Target, a bacterial MSMEG_0570 family protein: MPEMTFTVRWPDGRTQSCYSPSLVMHDHLVAGEDYTVAEFLTRTTTALTEASERVRAKFGMYCTSASEQMQELERAGRTLDPQSLVRVLEMNPASLPGES

Starting binder, a nanobody: EVQVVESGGGLVQPGGSLRLSCAASGFTSNYNYDYIAWYRQAPGNQHERVAIINDDGKALYPDSVKGRFTISRDNAKNTGYLQMNSLKSEDTAVYYCARYLINLSRPKTYYYWGQGTQVTVSS

Predicted structure:
């Protein structure tokens, strides 16, 4: 199952490299776009939950990496202004196959 | 349905103080994040956020009010407060409380606003 990374810049200037066990993050984030912290958390939680379920369905095992990523993002966002902006800097791979 | 009601506005002289209250009711679920924010709007201006406090009590202020305004909350009463000290004529505005809620189990973000309370600072 193809996995991906996505890199963000938090409102305080920190850069964080993040992991998804599925390409489904492309359904929720767009490279180069800004999201409020609140919206970023809801989108990434949706995507990582979906990615984790795909791993469980295929391998019969709980994906601790997706769960850890969700926890890490929740902790990072808790101290930040919910209306401040997160920039999605890069997604690797850059696009879904067949996406225009 | 969550409802938000402000109170405590009024007329005050420059240098005076006011304390605004923001009572919320109607919560139907648990939330991962629960922010209380105060905005103000004077005629002809855009809304300005003057304070926000998270559920742990950490607060942020713009430079225009830092050191003069203090946001606080009483989570047991679902009520937030804005203590405004050393008031100036430029603080005259309608003040709005907003409740900003994030439920990561759905996931979804919700925001609720009150009707506003007038604060007038004049001699």
């Amino acid at each position: 199952m193809p996995e991906m990374t996505f890199t963000v810049r938090w409102p305080d200037g920190r850069t964080q490299s993040c992991y998804s066990p599925s390409l489904v993050m492309h359904d929720h984030l767009v490279a180069g776009e800004d999201y409020t912290v609140a919206e970023f958390l809801t989108r990434t939680t949706t995507a990582l939950t979906e990615a984790s379920e795909r791993v469980r369905a295929k391998f019969g095992m709980y994906c601790t990496s997706a769960s850890e990523q969700m926890q890490e993002l929740e902790r990072a966002g808790r101290t930040l202004d919910p209306q401040s902006l997160v920039r999605v800097l890069e997604m690797n791979p850059a696009s879904l196959p067949g996406e225009s | 349905e969550v409802q938000v009601v402000e109170s405590g506005g009024g007329l005050v002289q420059p240098g005076g103080s006011l304390r605004l209250s923001c009572a919320a009711s109607g919560f139907t679920s648990n939330y991962n994040y629960d922010y209380i924010a105060w905005y103000r709007q004077a005629p002809g201006n855009q809304h300005e956020r003057v304070a926000i406090i998270n559920d742990d009590g950490k607060a942020l202020y713009p430079d225009s009010v830092k050191g003069r305004f203090t946001i606080s909350r009483d989570n047991a009463k679902n009520t937030g407060y804005l203590q405004m000290n050393s008031l100036k004529s430029e603080d005259t505005a309608v003040y709005y409380c907003a409740r900003y809620l994030i439920n990561l189990s759905r996931p979804k973000t919700y925001y609720y606003w009150g009707q506003g309370t007038q604060v007038t600072v004049s001699s």

The site comprises a helical surface of the target (Ala38, Leu41, Thr42, Thr45, Thr46, Glu74 and Gly77 through Thr79) and the adjoining loop, Leu80 through Gln83. The binder's CDR3 lies mostly against the helices, CDR1 and CDR2 meet both helix and loop, and two framework residues make polar contacts with the loop. Numbering is sequential along each chain and follows no antibody scheme. All structures and effects on binding are computed by a structure prediction model, and none is measured.

## Step 1: Leu104 to Gly

Binder Leu104, in CDR3, rests against target Leu41, Thr45 and Glu74. With Gly in its place, predicted binding falls below that of the starting design. The model cannot place the variant reliably, probably because Gly leaves this helical patch uncovered.

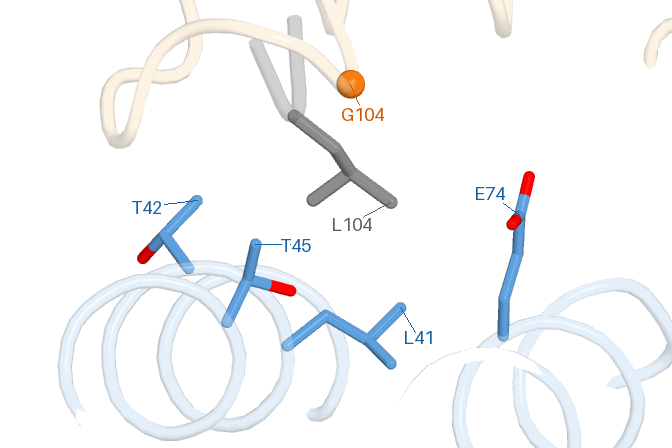
Leu104 (gray) to Gly (orange), overlaid on the earlier pose, with target Leu41, Thr42, Thr45 and Glu74 (blue). Dashes in these pictures mark polar contacts in a single prediction; a bond that most other predictions lack is treated as absent in the text.

## Step 2: Tyr33 to Lys

In CDR1, Tyr33 contacts target Leu41, Glu74 and Arg78 and hydrogen bonds to the Glu74 backbone. The model judges the Lys variant detrimental and finds no dependable pose. A positive charge may be a poor substitute for nonpolar surface beside target Arg78.

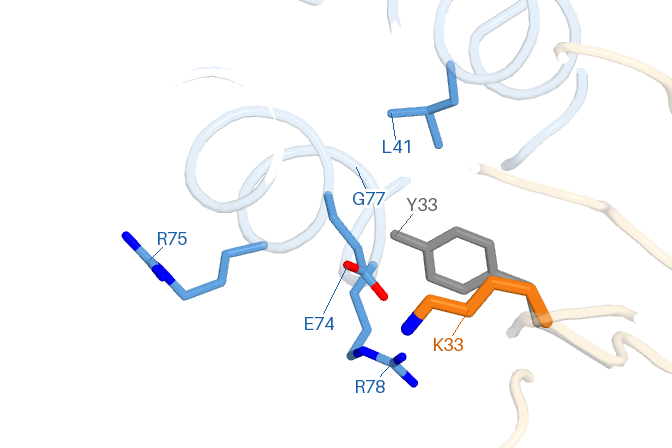
Tyr33 to Lys, overlaid on the earlier pose, with target Leu41, Glu74 and Arg78.

## Step 3: Asn54 to Asp and Leu104 to His

Asn54 in CDR2 grazes target Arg78, while binder Leu104 covers the patch around target Leu41. Compared with the starting design, the binder carrying both swaps shows a predicted loss of affinity. Its placement is uncertain. The polar His ring may suit the patch poorly, but the two effects cannot be separated.

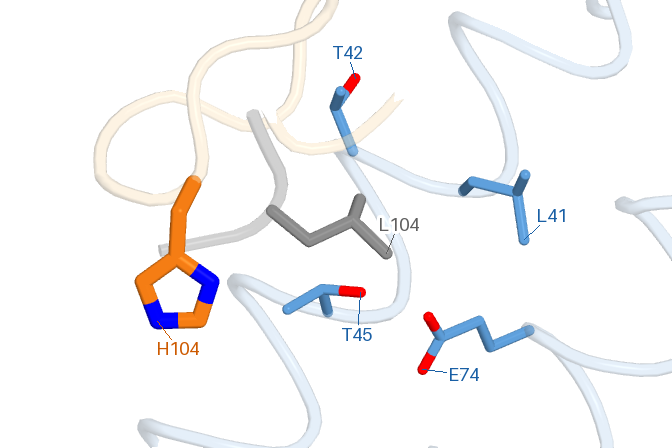
Leu104 to His, overlaid on the earlier pose, with target Leu41, Thr42, Thr45 and Glu74.

## Step 4: Leu104 to Asn

This swap puts an amide of similar size where binder Leu104 meets target Leu41, Thr45 and Glu74. Modelled binding moves downward, and no reliable pose emerges. The patch appears to need nonpolar character as well as bulk.

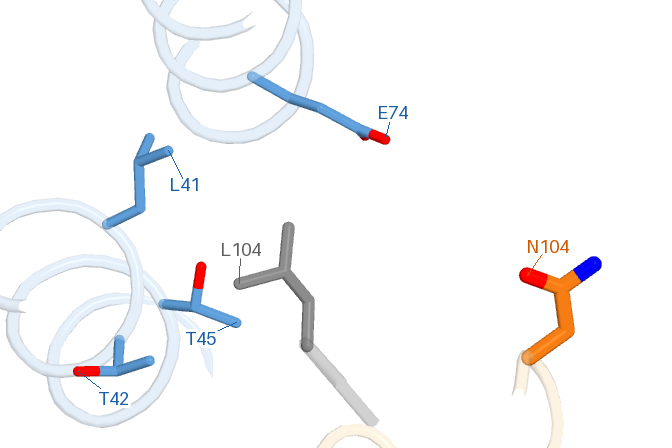
Leu104 to Asn, overlaid on the earlier pose, with target Leu41, Thr42, Thr45 and Glu74.

## Step 5: Asn32 to Arg

Asn32 in CDR1 hydrogen bonds through its backbone to target Arg78. The computed verdict on Arg is unfavorable, and the pose is doubtful. A backbone bond needs no particular side chain, so Asn may act indirectly by supporting the shape of CDR1.

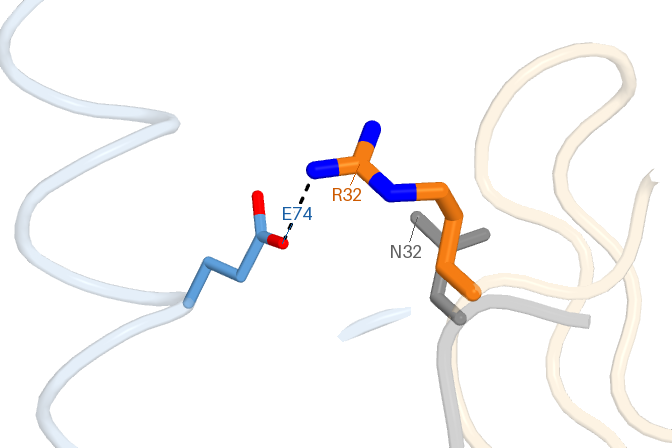
Asn32 to Arg, with target Glu74.

## Step 6: Ile52 to Leu

Ile52 in CDR2 sits against target Pro82. The binder carrying Leu is predicted to lose affinity and cannot be positioned with confidence. Since the two side chains are isomers, the fit against the proline ring probably depends on shape.

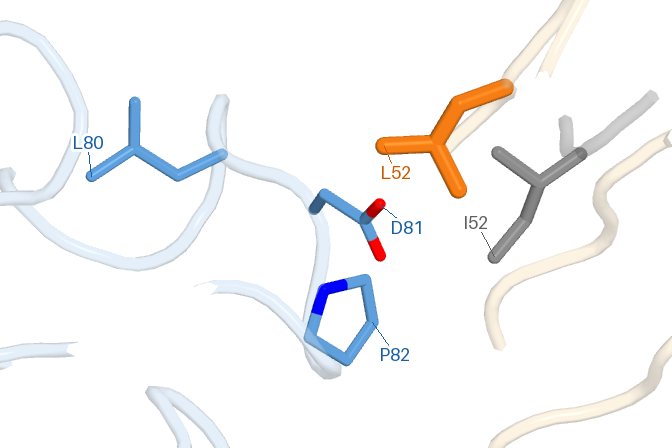
Ile52 to Leu, with target Leu80, Asp81 and Pro82.

## Step 7: Leu104 to Val

Val is a shorter nonpolar replacement for binder Leu104, which spans target Leu41, Thr45 and Glu74. Per the model, binding declines, with no trustworthy pose. Together with the Gly and Asn variants, this suggests that the position needs both reach and hydrophobicity.

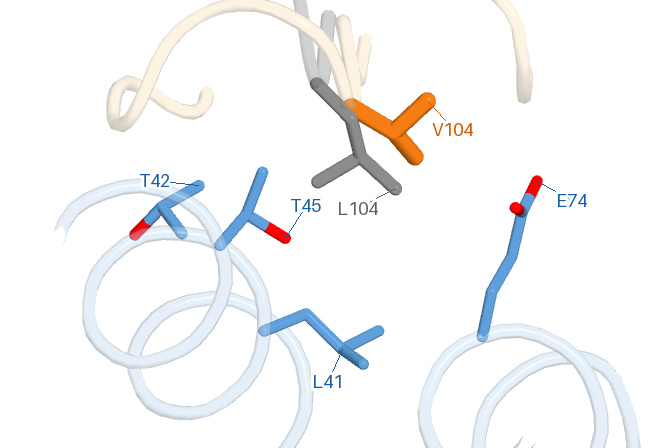
Leu104 to Val, overlaid on the earlier pose, with target Leu41, Thr42, Thr45 and Glu74.

## Step 8: Tyr33 to Leu

Binder Tyr33 lies against target Leu41, Glu74 and Arg78, with a hydrogen bond to the Glu74 backbone. The model rates the Leu variant beneficial, and it becomes the best design so far. Leu keeps only the Arg78 contact, so its contacts alone do not explain the gain. A compact, uncharged side chain may fit beside the arginine more easily than Tyr or Lys.

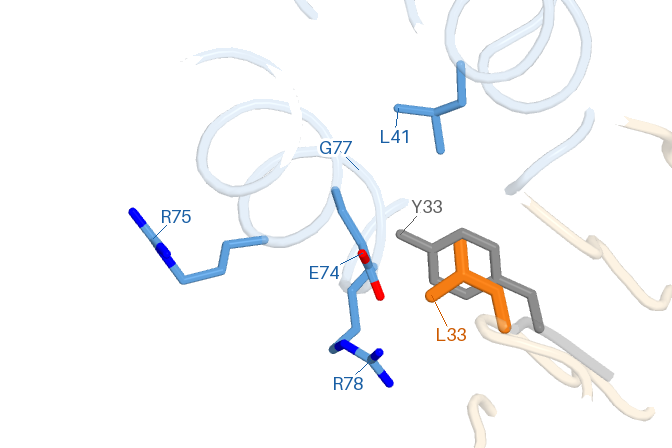
Tyr33 to Leu, with target Leu41, Glu74 and Arg78.

## Step 9: Lys108 to Phe

Lys108 in CDR3 makes marginal contact with target Thr42. Relative to the best design so far, the Phe variant shows a computed loss of affinity. Phe remains just as peripheral, while binder Asp56 gains a salt bridge to target Arg78 and binder Leu104 reaches target Thr42. These contacts do not account for the loss.

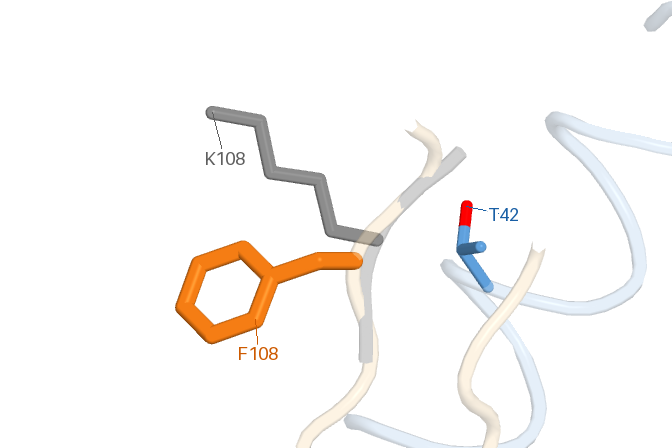
Lys108 to Phe, with target Thr42.

## Step 10: Asn54 to Gln

In the best design so far, binder Asn54 hydrogen bonds to the backbone of target Arg78. Predicted binding drops sharply with Gln, and the pose becomes unreliable. The extra methylene may carry the amide past its partner, since a helical backbone has little freedom to adjust.

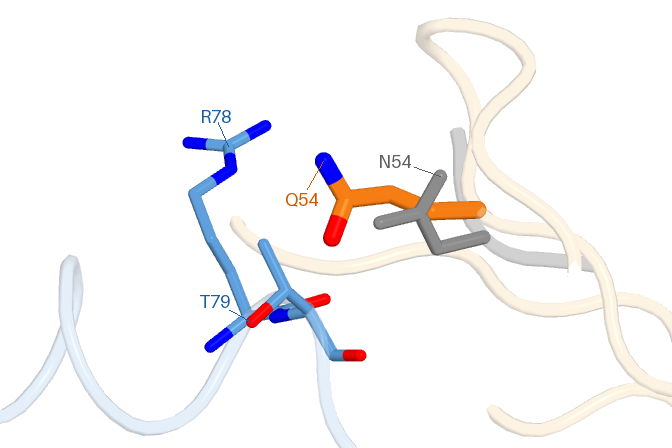
Asn54 to Gln, with target Arg78 and Thr79.

## Step 11: Ile52 to Val and Leu60 to Lys

In CDR2, Ile52 contacts target Pro82 and Leu60 contacts target Asp81. The model finds the paired swaps detrimental. Binder Val52 and Arg49 now lie against target Asp81, and binder Lys60 bonds to the target Thr79 backbone in place of binder Lys58. Reduced nonpolar cover of the loop is a plausible cause, though neither swap is isolated.

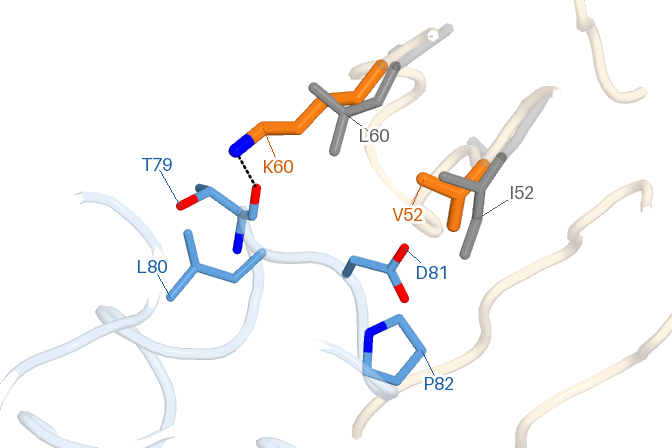
Ile52 to Val and Leu60 to Lys, with target Thr79 through Pro82.

## Step 12: Tyr111 to Leu

Tyr111 in CDR3 only brushes target Gln83. The Leu variant shows essentially no change in predicted affinity and is not carried forward. Leu makes no persistent contact, although binder Asp56 gains a salt bridge to target Arg78. The position seems too peripheral to matter much.

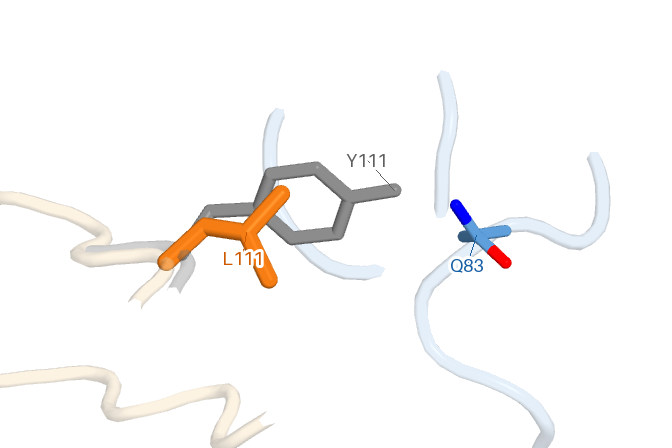
Tyr111 to Leu, with target Gln83.

## Step 13: Leu60 to Phe

Binder Leu60 rests on target Asp81. With Phe there, modelled binding moves strongly upward, and the swap joins Leu33 in the best design so far. Phe contacts both Leu80 and Asp81 of the target, and binder Leu104 adds target Thr42. The broad aromatic ring probably covers loop surface that Leu cannot reach.

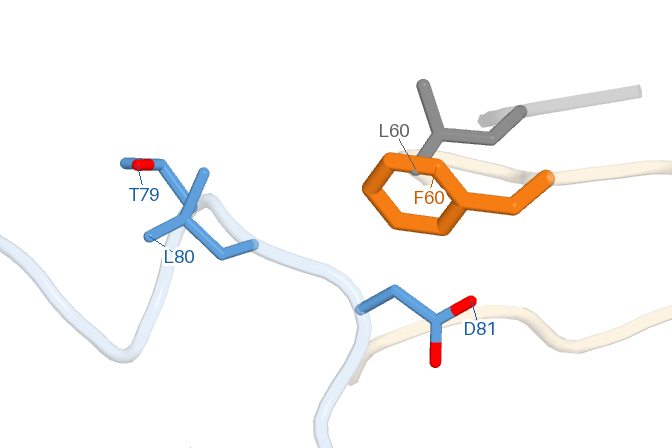
Leu60 to Phe, with target Thr79, Leu80 and Asp81.

## Step 14: Phe60 to Arg and Pro107 to Leu

Binder Phe60 covers target Leu80 and Asp81, and Pro107 in CDR3 lies against target Thr42, Thr45 and Thr46. The computed verdict on the pair is strongly detrimental, with no credible pose. Loss of the aromatic surface, the proline's rigidity or both could be responsible.

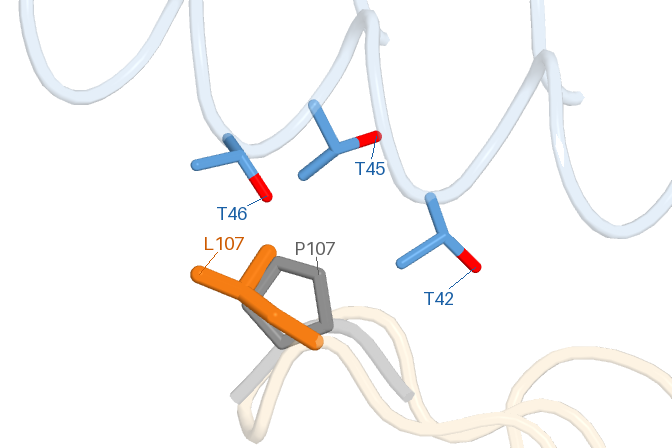
Pro107 to Leu, with target Thr42, Thr45 and Thr46.

## Step 15: Phe60 to Lys

Here binder Phe60, over target Leu80 and Asp81, changes alone. The Lys variant shows a large predicted loss of affinity. Lys merely skims target Thr79 and Asp81, binder Lys58 loses its bond to target Thr79, and binder Leu104 leaves target Thr42. New hydrogen bonds from binder Tyr35 to the target backbone at Gly77, Arg78 and Leu80 apparently cannot replace the ring's packing.

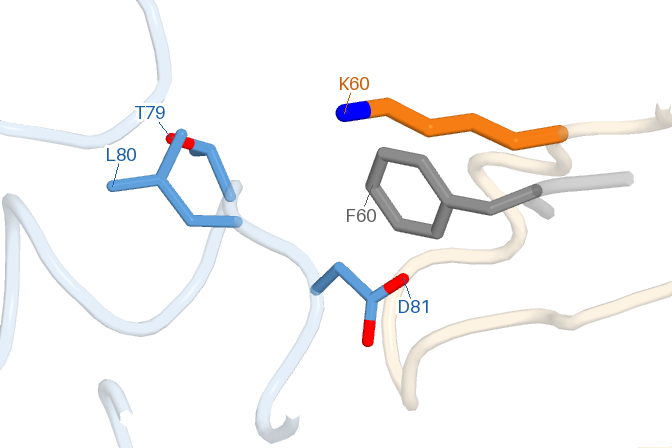
Phe60 to Lys, with target Thr79, Leu80 and Asp81.

## Step 16: Asn32 to Ile

The backbone of binder Asn32 bonds to target Arg78. Per the model, binding weakens after the swap to Ile. The new residue has no lasting contact, and binder Leu104 loses target Thr42 and Thr45, although binder Asp56 pairs with target Arg78. A change in CDR1 shape may shift how the whole binder sits.

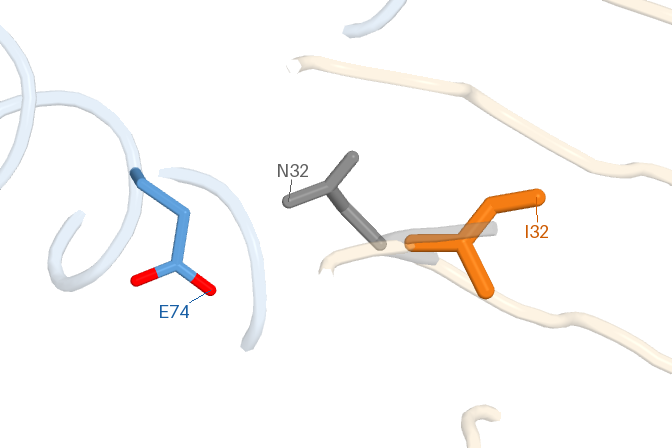
Asn32 to Ile, with target Glu74.

## Step 17: Phe60 to Ile and Pro107 to Gly

Binder Phe60 meets target Leu80 and Asp81, while binder Pro107 meets target Thr42, Thr45 and Thr46. The model judges the combination unfavorable. Ile retains only target Asp81, and Gly scarcely reaches target Thr42 and Thr46, though binder Lys58 gains packing against target Thr79. Both patches lose cover, so either swap may contribute.

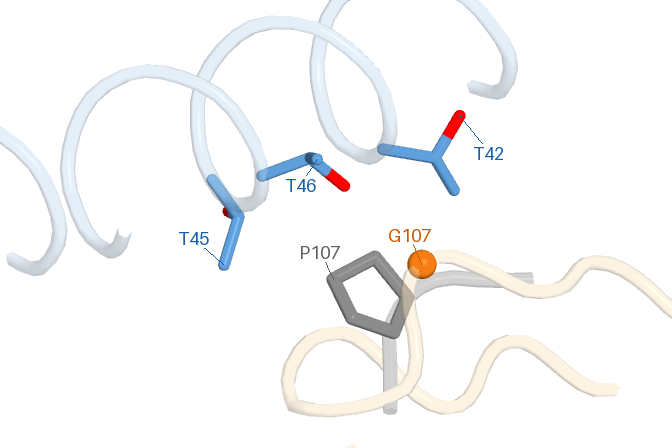
Pro107 to Gly, with target Thr42, Thr45 and Thr46.

## Step 18: Tyr100 to Ile and Asn103 to Ser

In CDR3, Tyr100 contacts target Pro82 and Gln83, whereas Asn103 has no consistent partner. The binder carrying both swaps shows a predicted gain in affinity and becomes the best design so far. Ile lightly touches target Gln83, Ser grazes target Thr42, and binder Leu104 loses its contact with that threonine. The contacts do not explain the gain, and neither swap can be credited alone.

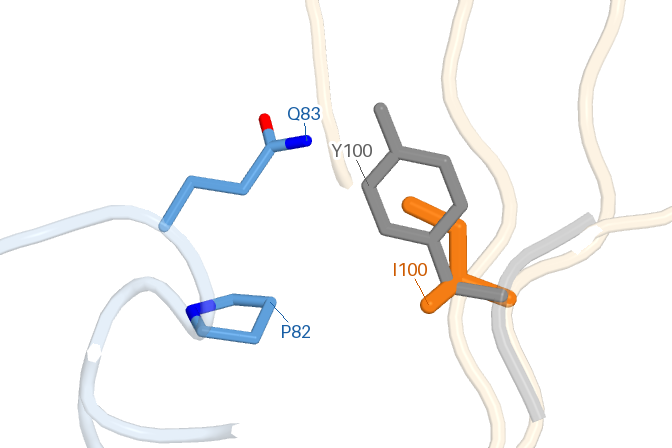
Tyr100 to Ile, with target Pro82 and Gln83.

## Step 19: Asn32 to Leu

Leu is a nonpolar residue close in shape to binder Asn32, whose backbone bonds to target Arg78. Predicted binding falls steeply with this swap, and Leu holds no stable contact. Since Arg and Ile also fare worse, the small polar Asn may help keep the CDR1 backbone positioned for that bond.

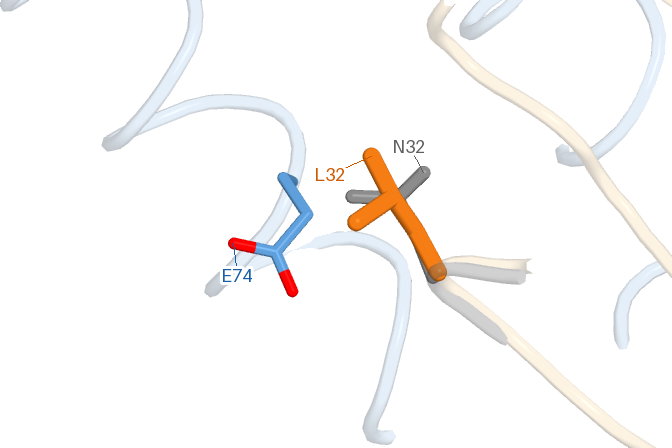
Asn32 to Leu, with target Glu74.

## The final design and what the target favors

The best design overall is that of step 18, which carries Tyr33 to Leu, Leu60 to Phe, Tyr100 to Ile and Asn103 to Ser. It is predicted to bind far better than the starting design, and its interface is modelled with confidence.

Final sequence: EVQVVESGGGLVQPGGSLRLSCAASGFTSNYNLDYIAWYRQAPGNQHERVAIINDDGKAFYPDSVKGRFTISRDNAKNTGYLQMNSLKSEDTAVYYCARILISLSRPKTYYYWGQGTQVTVSS

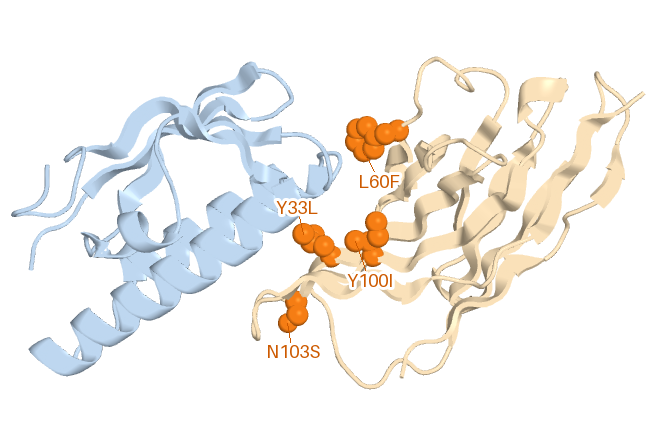
The final complex, with the target in pale blue, the binder in pale orange and the side chains that differ from the start as orange spheres.

The predictions favor two well-fitted nonpolar patches on the binder. Against the helices, CDR3 places Ile102 on target Ala38, Leu104 on target Leu41, Thr45 and Glu74, and Pro107 on target Thr42, Thr45 and Thr46. Leu is preferred at 104 over every alternative tried, while the support for Pro107 comes only from paired swaps. Against the loop, the model favors aromatic Phe60 over target Leu80 and Asp81, and Ile52, alongside Tyr35, on target Pro82.

Around target Arg78, the predictions favor Asn at binder positions 32 and 54 and a compact nonpolar Leu at 33. Further polar contacts, not varied here, link binder Asp55 to target Arg78, binder Lys58 to the target Thr79 backbone, framework Arg49 to target Asp81 and Gln83, and framework Tyr39 to target Gln83.

In the binder, the predictions argue against shorter or polar residues at 104, positive charge at 33 or 60, a longer amide at 54, Leu at 52, Phe at 108, and Arg, Ile or Leu at 32. Extra hydrogen bonds or salt bridges are not enough by themselves to improve predicted binding, particularly when they come at the cost of nonpolar packing.